The target is the protein component of ribonuclease P from Brachybacterium, part of the enzyme that trims precursor tRNAs. The site considered here lies on its helices.

Target sequence: MAGSTWSRHRLRSSDDFSAVTRGGVRSARSHVVVHLALLEQGDDAPRVGFVVSKKVGNSVIRHRVARRFREIVRHHLAEFPTGSTAVLRALPGIEQIPFTDLEDEVLGALGTATRKLEKRRAAASSAS

The binder is a nanobody, starting from this sequence: QVQLQESGGGLVQAGGSLRLSCAKSGRTSGIVEMGWFRQAPGKEREFVAAIRLYVGTTNYADSVKGRFTILRDKGMNTAYLQMNSLEPEDTAVYYCAAEYRGYIDRGGEIFWGQGTQVTVSS

Predicted structure:
């Protein structure tokens, strides 16, 4: 079932949230920020966490936003690099855009973050 | 439903070049990959090239590596296939394909264009 597949990919550790947001690469769009890092072994399934703060809205709004994030990740899990850990952070106004616009923002930010991560790893390999 | 419109096909002499275009319209959200397949008379449709729209990674069939280049525009609404050093064996109907990724354990949903003829004369 889709719900149990999602639970295996949910980011659960507060230490991992911090590691990704402080140590990972970052890409922003109008309504979402994607943080991305390689915290797991290279063949591990991606893990994704969400940050939806009170700046975004009341609890009803925040639950809706989190649900939309889960749906987007579930549909596009293959776009997340293997072994990666990601954090999707909601920005104010996110509740007012259509799902399809949010989907494109997440995919776009993830694509940019993935390229940044690859570039950082390539630079590290050249320096050694 | 996403809709795909190919253009740029035609007749060209061996050694020549053509550039195919494929524009997506309609429901285009969530399309993560675009590519090209071709089908010569009496043969099965075969993969030519694909590009992941958001990360930019490309993949090519062995038979076209070094001769064909797949590109996308900035808006990621159009994929192009630059075909150089064309050979008579490249003659086929070229189909644009677009893919919406599904769940991990299932392939995505693929949408097809109507095709554009490429004919390479000796």
């Amino acid at each position: 079932m889709a719900g149990s597949t999602w639970s295996r990919h949910r980011l659960r550790s507060s230490d991992d949230f911090s590691a990704v947001t402080r140590g990972g690469v970052r890409s922003a769009r109008s309504h979402v920020v994607v943080h991305l890092a390689l915290l797991e072994q290279g063949d591990d399934a991606p893990r994704v966490g969400f940050v939806v703060s009170k700046k975004v809205g009341n609890s009803v709004i925040r639950h809706r936003v989190a649900r939309r994030f889960r749906e987007i990740v579930r549909h596009h899990l293959a776009e997340f690099p293997t072994g990666s850990t990601a954090v999707l952070r909601a920005l104010p106004g996110i509740e007012q855009i259509p799902f399809t616009d949010l989907e494109d923002e997440v995919l776009g930010a993830l694509g940019t973050a993935t390229r940044k991560l690859e570039k950082r790893r390539a630079a590290a390999s050249s320096a050694s | 439903q996403v809709q795909l419109q190919e253009s740029g096909g035609g007749l060209v002499q061996a050694g020549g070049s053509l550039r195919l275009s494929c524009a997506k319209s309609g429901r285009t959200s969530g399309i993560v990959e675009m590519g090209w397949f071709r089908q010569a008379p009496g043969k099965e449709r075969e993969f030519v090239a694909a590009i992941r729209l958001y990360v930019g990674t490309t993949n090519y069939a062995d038979s076209v590596k070094g001769r064909f280049t797949i590109l996308r525009d900035k808006g990621m609404n159009t994929a192009y296939l630059q075909m150089n050093s064309l050979e008579p064996e490249d003659t086929a109907v070229y189909y644009c394909a677009a893919e919406y990724r599904g769940y991990i354990d299932r392939g995505g949903e693929i949408f097809w264009g109507q095709g554009t003829q490429v004919t390479v004369s000796s």

Numbering runs sequentially along each chain, not by an antibody scheme. All structures and binding effects here are model predictions, so experiments might show something different.

## Variant 1: G30L

Problem: The starting design has no reliable pose, so the contacts of its CDR1 residue G30 are unknown. Is G30L a good or bad idea for binding?

Solution: A bad idea; predicted binding drops. The pose stays uncertain, leaving no contacts to explain why.

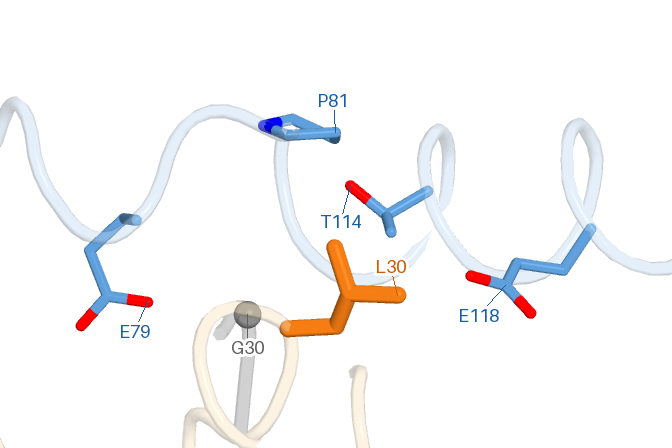
G30L near target E79, P81, T114 and E118, with the old binder laid onto the new pose (old side chain gray, new orange, target blue). In every panel, a dashed line is a polar contact in that particular model; the text goes by what most predictions agree on, which may be fewer bonds.

## Variant 2: V32N

Problem: Binder V32, in CDR1, also has no known partners. How would V32N change the interaction?

Solution: It is predicted to weaken it. With neither design convincingly placed, the cause is unclear.

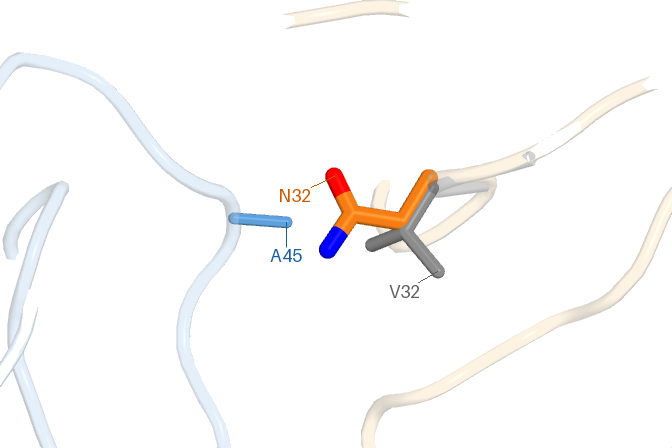
V32N near target A45, with the old binder laid onto the new pose.

## Variant 3: E99Q

Problem: E99Q removes a negative charge from CDR3, whose contacts are still unknown. What does it do to the interaction?

Solution: It tightens the modelled interaction and is carried forward. A credible pose emerges, though Q99 makes no stable target contact. The effect may be indirect, through loop shape or reduced repulsion from the site's acidic residues.

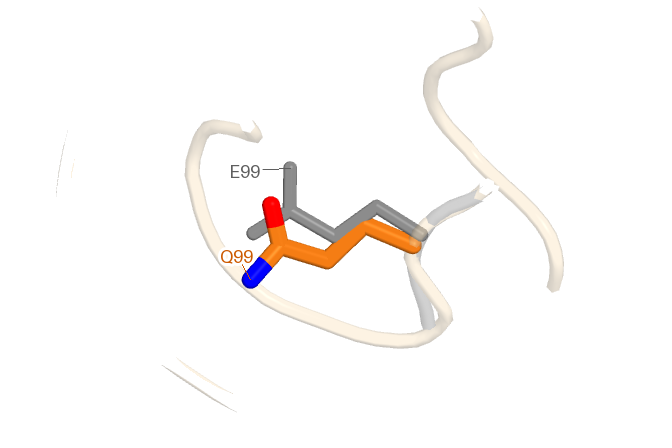
E99Q, with no target residue close enough to draw.

## Variant 4: S29T

Problem: In CDR1, S29 rests against target T100 and hydrogen-bonds to its backbone, as well as to E103 and D104. Might S29T be expected to bind more poorly?

Solution: Yes, far poorer binding is expected, and the pose becomes unreliable. Threonine keeps the hydroxyl, so its extra methyl may crowd a close fit.

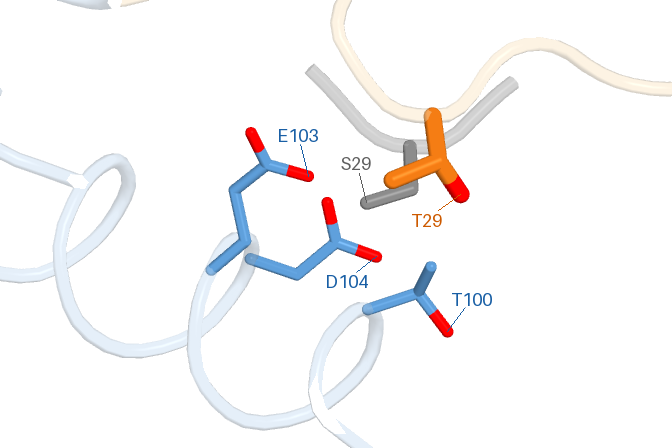
S29T beside target T100, E103 and D104.

## Variant 5: S29Y

Problem: S29Y puts an aromatic ring where that serine meets target T100, E103 and D104. How does it stack up against the best design so far?

Solution: Far behind in predicted binding, with no dependable pose. As with threonine, a hydroxyl alone seems insufficient, and size probably matters.

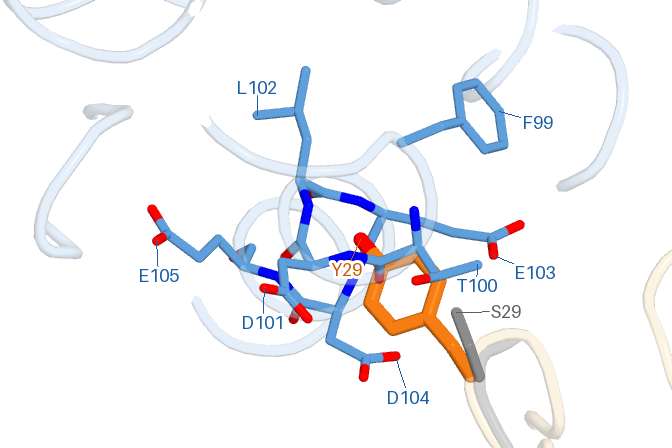
S29Y laid onto the earlier pose, near target T100, E103 and D104.

## Variant 6: R52G

Problem: In CDR2, R52 forms a salt bridge with target E79 and a hydrogen bond to the backbone of A78. Is R52G a good or bad idea?

Solution: A bad idea; computed binding falls sharply and the placement turns uncertain. Glycine has no side chain to replace either interaction, which likely explains the loss.

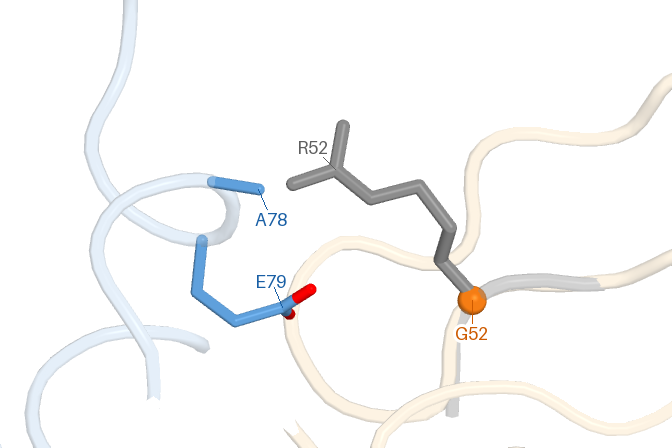
R52G laid onto the earlier pose, near target A78 and E79.

## Variant 7: R27L, R52L, G102M

Problem: R27 in CDR1 has no stable partner, R52 engages target A78 and E79, and G102 in CDR3 grazes A78. How would R27L, R52L and G102M together change the interaction?

Solution: They are predicted to weaken it greatly, leaving no clear pose. Leucine cannot form the salt bridge, consistent with R52G, but the other substitutions may contribute.

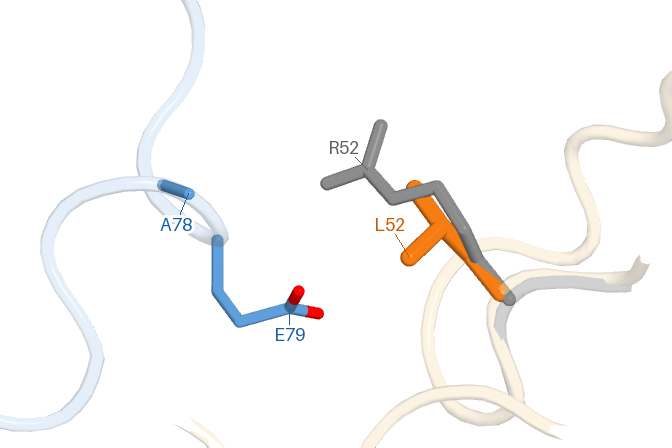
R52L laid onto the earlier pose, near target A78 and E79.

## Variant 8: G30L, Y54F, R101I

Problem: Binder G30 brushes target H76, E103, D104 and L107. Y54 in CDR2 lies against target L107 and G108, its backbone hydrogen-bonding to R115. R101 in CDR3 touches and hydrogen-bonds to target H75. What do G30L, Y54F and R101I do to the interaction?

Solution: They loosen the modelled interaction severely, and no trustworthy pose remains. Crowding at position 30 or losing the H75 hydrogen bond could be responsible, but the effects cannot be separated.

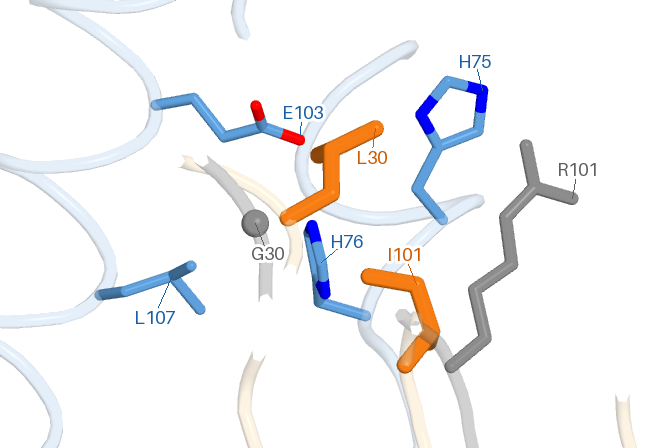
R101I and G30L laid onto the earlier pose, near target H75, H76, E103 and L107.

## Variant 9: T57S, Y100R, Y103P

Problem: T57 in CDR2 makes no lasting contact. In CDR3, Y100 hydrogen-bonds to target H75 and E103 and leans on H76, while Y103 hydrogen-bonds to the target's A78 backbone. Might the T57S, Y100R and Y103P variant bind more poorly?

Solution: No; it is predicted to bind better, and all three substitutions are kept. P103 sits against target H75, while S57 and R100 have no stable partners. Binder Y54 gains a hydrogen bond to target D104, and binder R101 leaves H75 for a salt bridge with target E79. Proline may stiffen CDR3 in a helpful shape, though no single substitution can be credited.

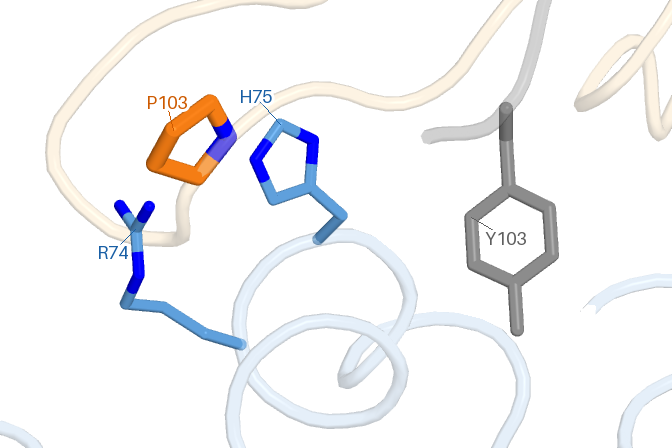
Y103P near target R74 and H75, with the old binder laid onto the new pose.

## Variant 10: I110L

Problem: I110 in CDR3 has no consistent target contact. How does I110L stack up against the best design so far?

Solution: Roughly level in predicted binding, so I110 stays. Leucine finds no partner either, which probably explains the indifference.

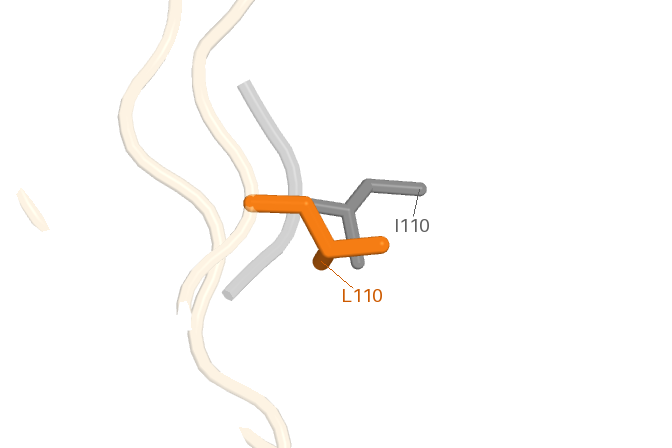
I110L, with no target residue close enough to draw.

## Variant 11: S29D, V55N, I104L

Problem: Binder S29 touches target T100, V55 in CDR2 rests on target T114, and I104 in CDR3 nestles against target T5 and L77. Is combining S29D, V55N and I104L a good or bad idea?

Solution: A bad idea; predicted binding drops steeply and the pose is unresolved. Aspartate may repel target E103 and D104, asparagine may spoil nonpolar packing, and leucine may fit differently. Any of these could dominate.

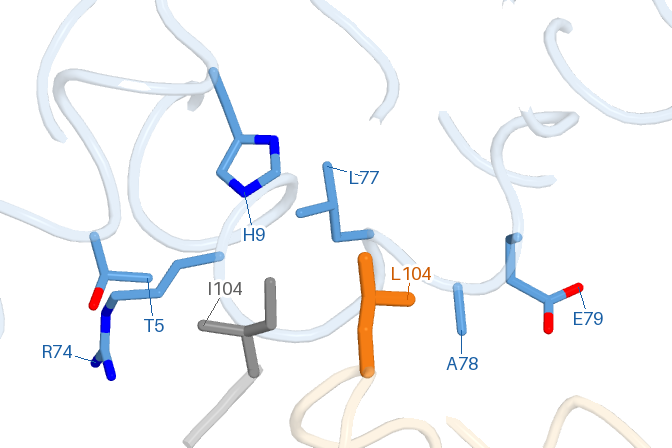
I104L laid onto the earlier pose, near target T5, H9, R74 and L77.

## Variant 12: Y54F, R101Y, G102P

Problem: Binder Y54 hydrogen-bonds to target D104 and retains its L107, G108 and R115 contacts. Binder R101 lies against target H76 and pairs with E79, while binder G102 skims target R74 and H75. How would Y54F, R101Y and G102P change the interaction?

Solution: They are expected to weaken it greatly, and no reliable pose is found. Possible causes include the missing hydroxyl, the lost charge and proline restricting a flexible backbone.

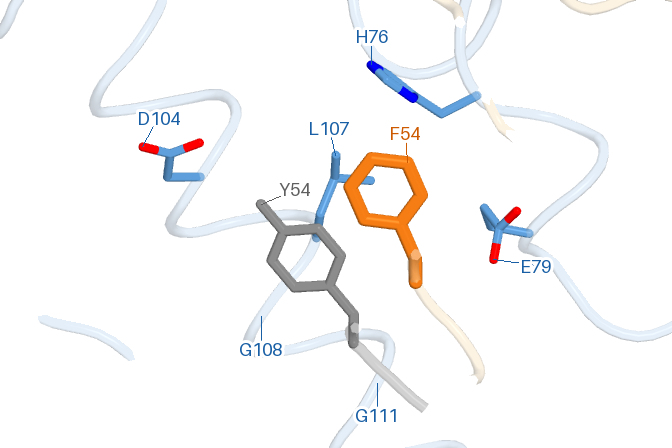
Y54F near target D104, L107 and G108.

## Variant 13: V55A

Problem: Binder V55 presses against target T114. What does V55A do to the interaction?

Solution: It loosens the predicted interaction. A55 only grazes target G111 and R115, suggesting that alanine is too short to reach T114.

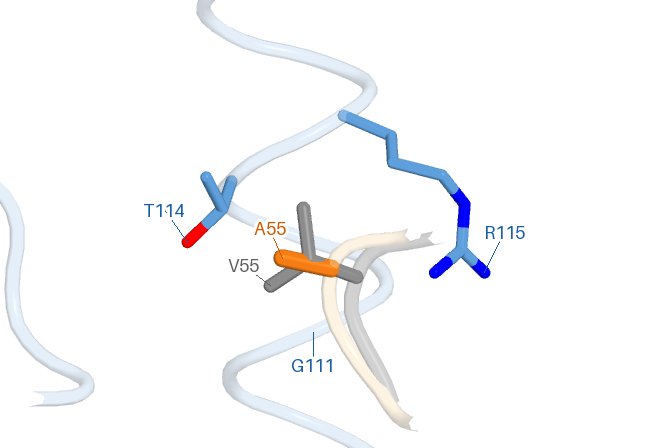
V55A beside target G111, T114 and R115.

## Variant 14: R101N

Problem: Binder R101 contacts target H76 and forms a salt bridge with E79. Might R101N be expected to bind more poorly?

Solution: No; better binding is predicted, and R101N is carried forward. N101 still lies against H76 and hydrogen-bonds to both H76 and E79. A compact amide apparently suits this pair better than a long, charged side chain.

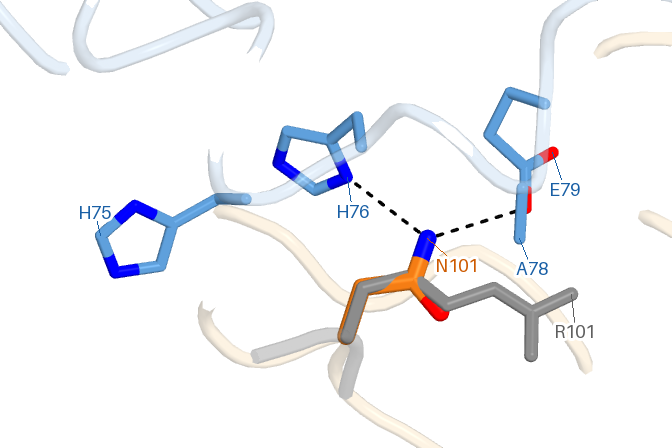
R101N beside target H75, H76, A78 and E79.

## Variant 15: N101S

Problem: Binder N101 bridges target H76 and E79. How does N101S stack up against the best design so far?

Solution: Far behind in computed binding. S101 merely brushes target H75, and binder P103 and I104 lose their packing against target H75 and T5, respectively. Serine is probably too short to make the bridge that steadies the loop.

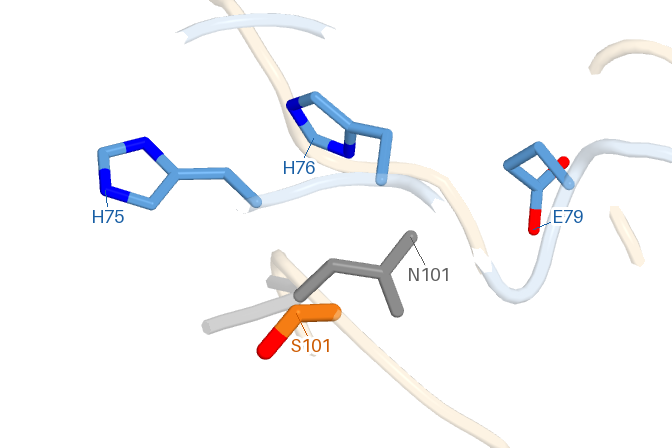
N101S beside target H75, H76 and E79.

## Variant 16: N101R, P103Y, D105S

Problem: In CDR3, N101 bonds to target H76 and E79, P103 touches target H75, and D105 has no stable partner. Is combining N101R, P103Y and D105S a good or bad idea?

Solution: A bad idea; predicted binding falls sharply. R101 rests on target H75, Y103 on target A78, and S105 remains unengaged. Binder I104 loses its packing with target T5 and L77, and binder V55 its backbone bond to target R115. The larger side chains may together displace the loop.

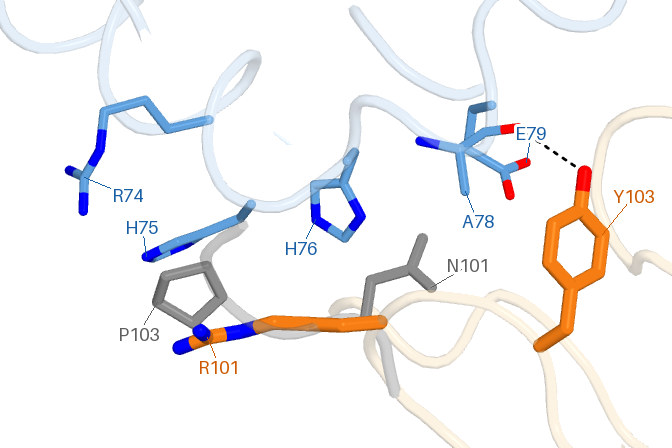
N101R and P103Y near target R74, H75, H76, A78 and E79.

## What this target wants

The best design overall is variant 14, carrying T57S, E99Q, Y100R, R101N and Y103P. It is predicted to bind far better than the start, with a moderately confident interface.

Its sequence: QVQLQESGGGLVQAGGSLRLSCAKSGRTSGIVEMGWFRQAPGKEREFVAAIRLYVGSTNYADSVKGRFTILRDKGMNTAYLQMNSLEPEDTAVYYCAAQRNGPIDRGGEIFWGQGTQVTVSS

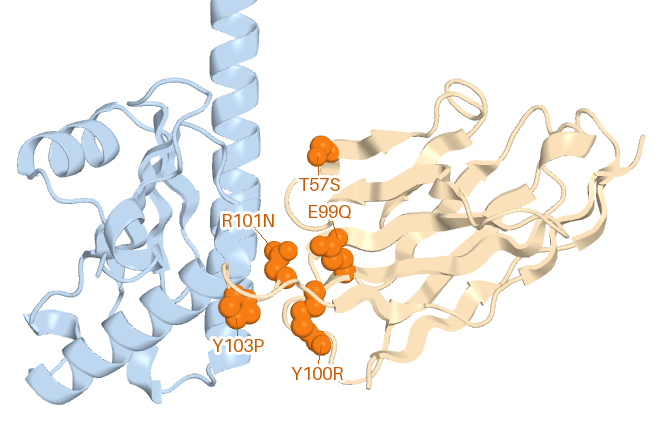
The whole final complex, with the target pale blue, the binder pale orange and side chains that differ from the start as orange spheres.

In CDR3, the predictions favor neutral glutamine over glutamate at 99, and asparagine at 101 to bridge target H76 and E79. Binder P103 meets target H75, while I104 supplies hydrophobic packing against target T5 and L77 and a backbone hydrogen bond with R74, though neither position is tested alone.

In the other loops, they favor a small serine at 29 against target T100, a positive arginine at 52 opposite E79, and valine at 55 against T114. Binder V32 also packs against target E79 and L107, and binder Y54 offers its ring to target L107 and G108 and its hydroxyl to D104.

The predictions argue against added bulk at binder positions 29 and 30, asparagine at 32, removing the arginine at 52, and trimming V55 to alanine or N101 to serine.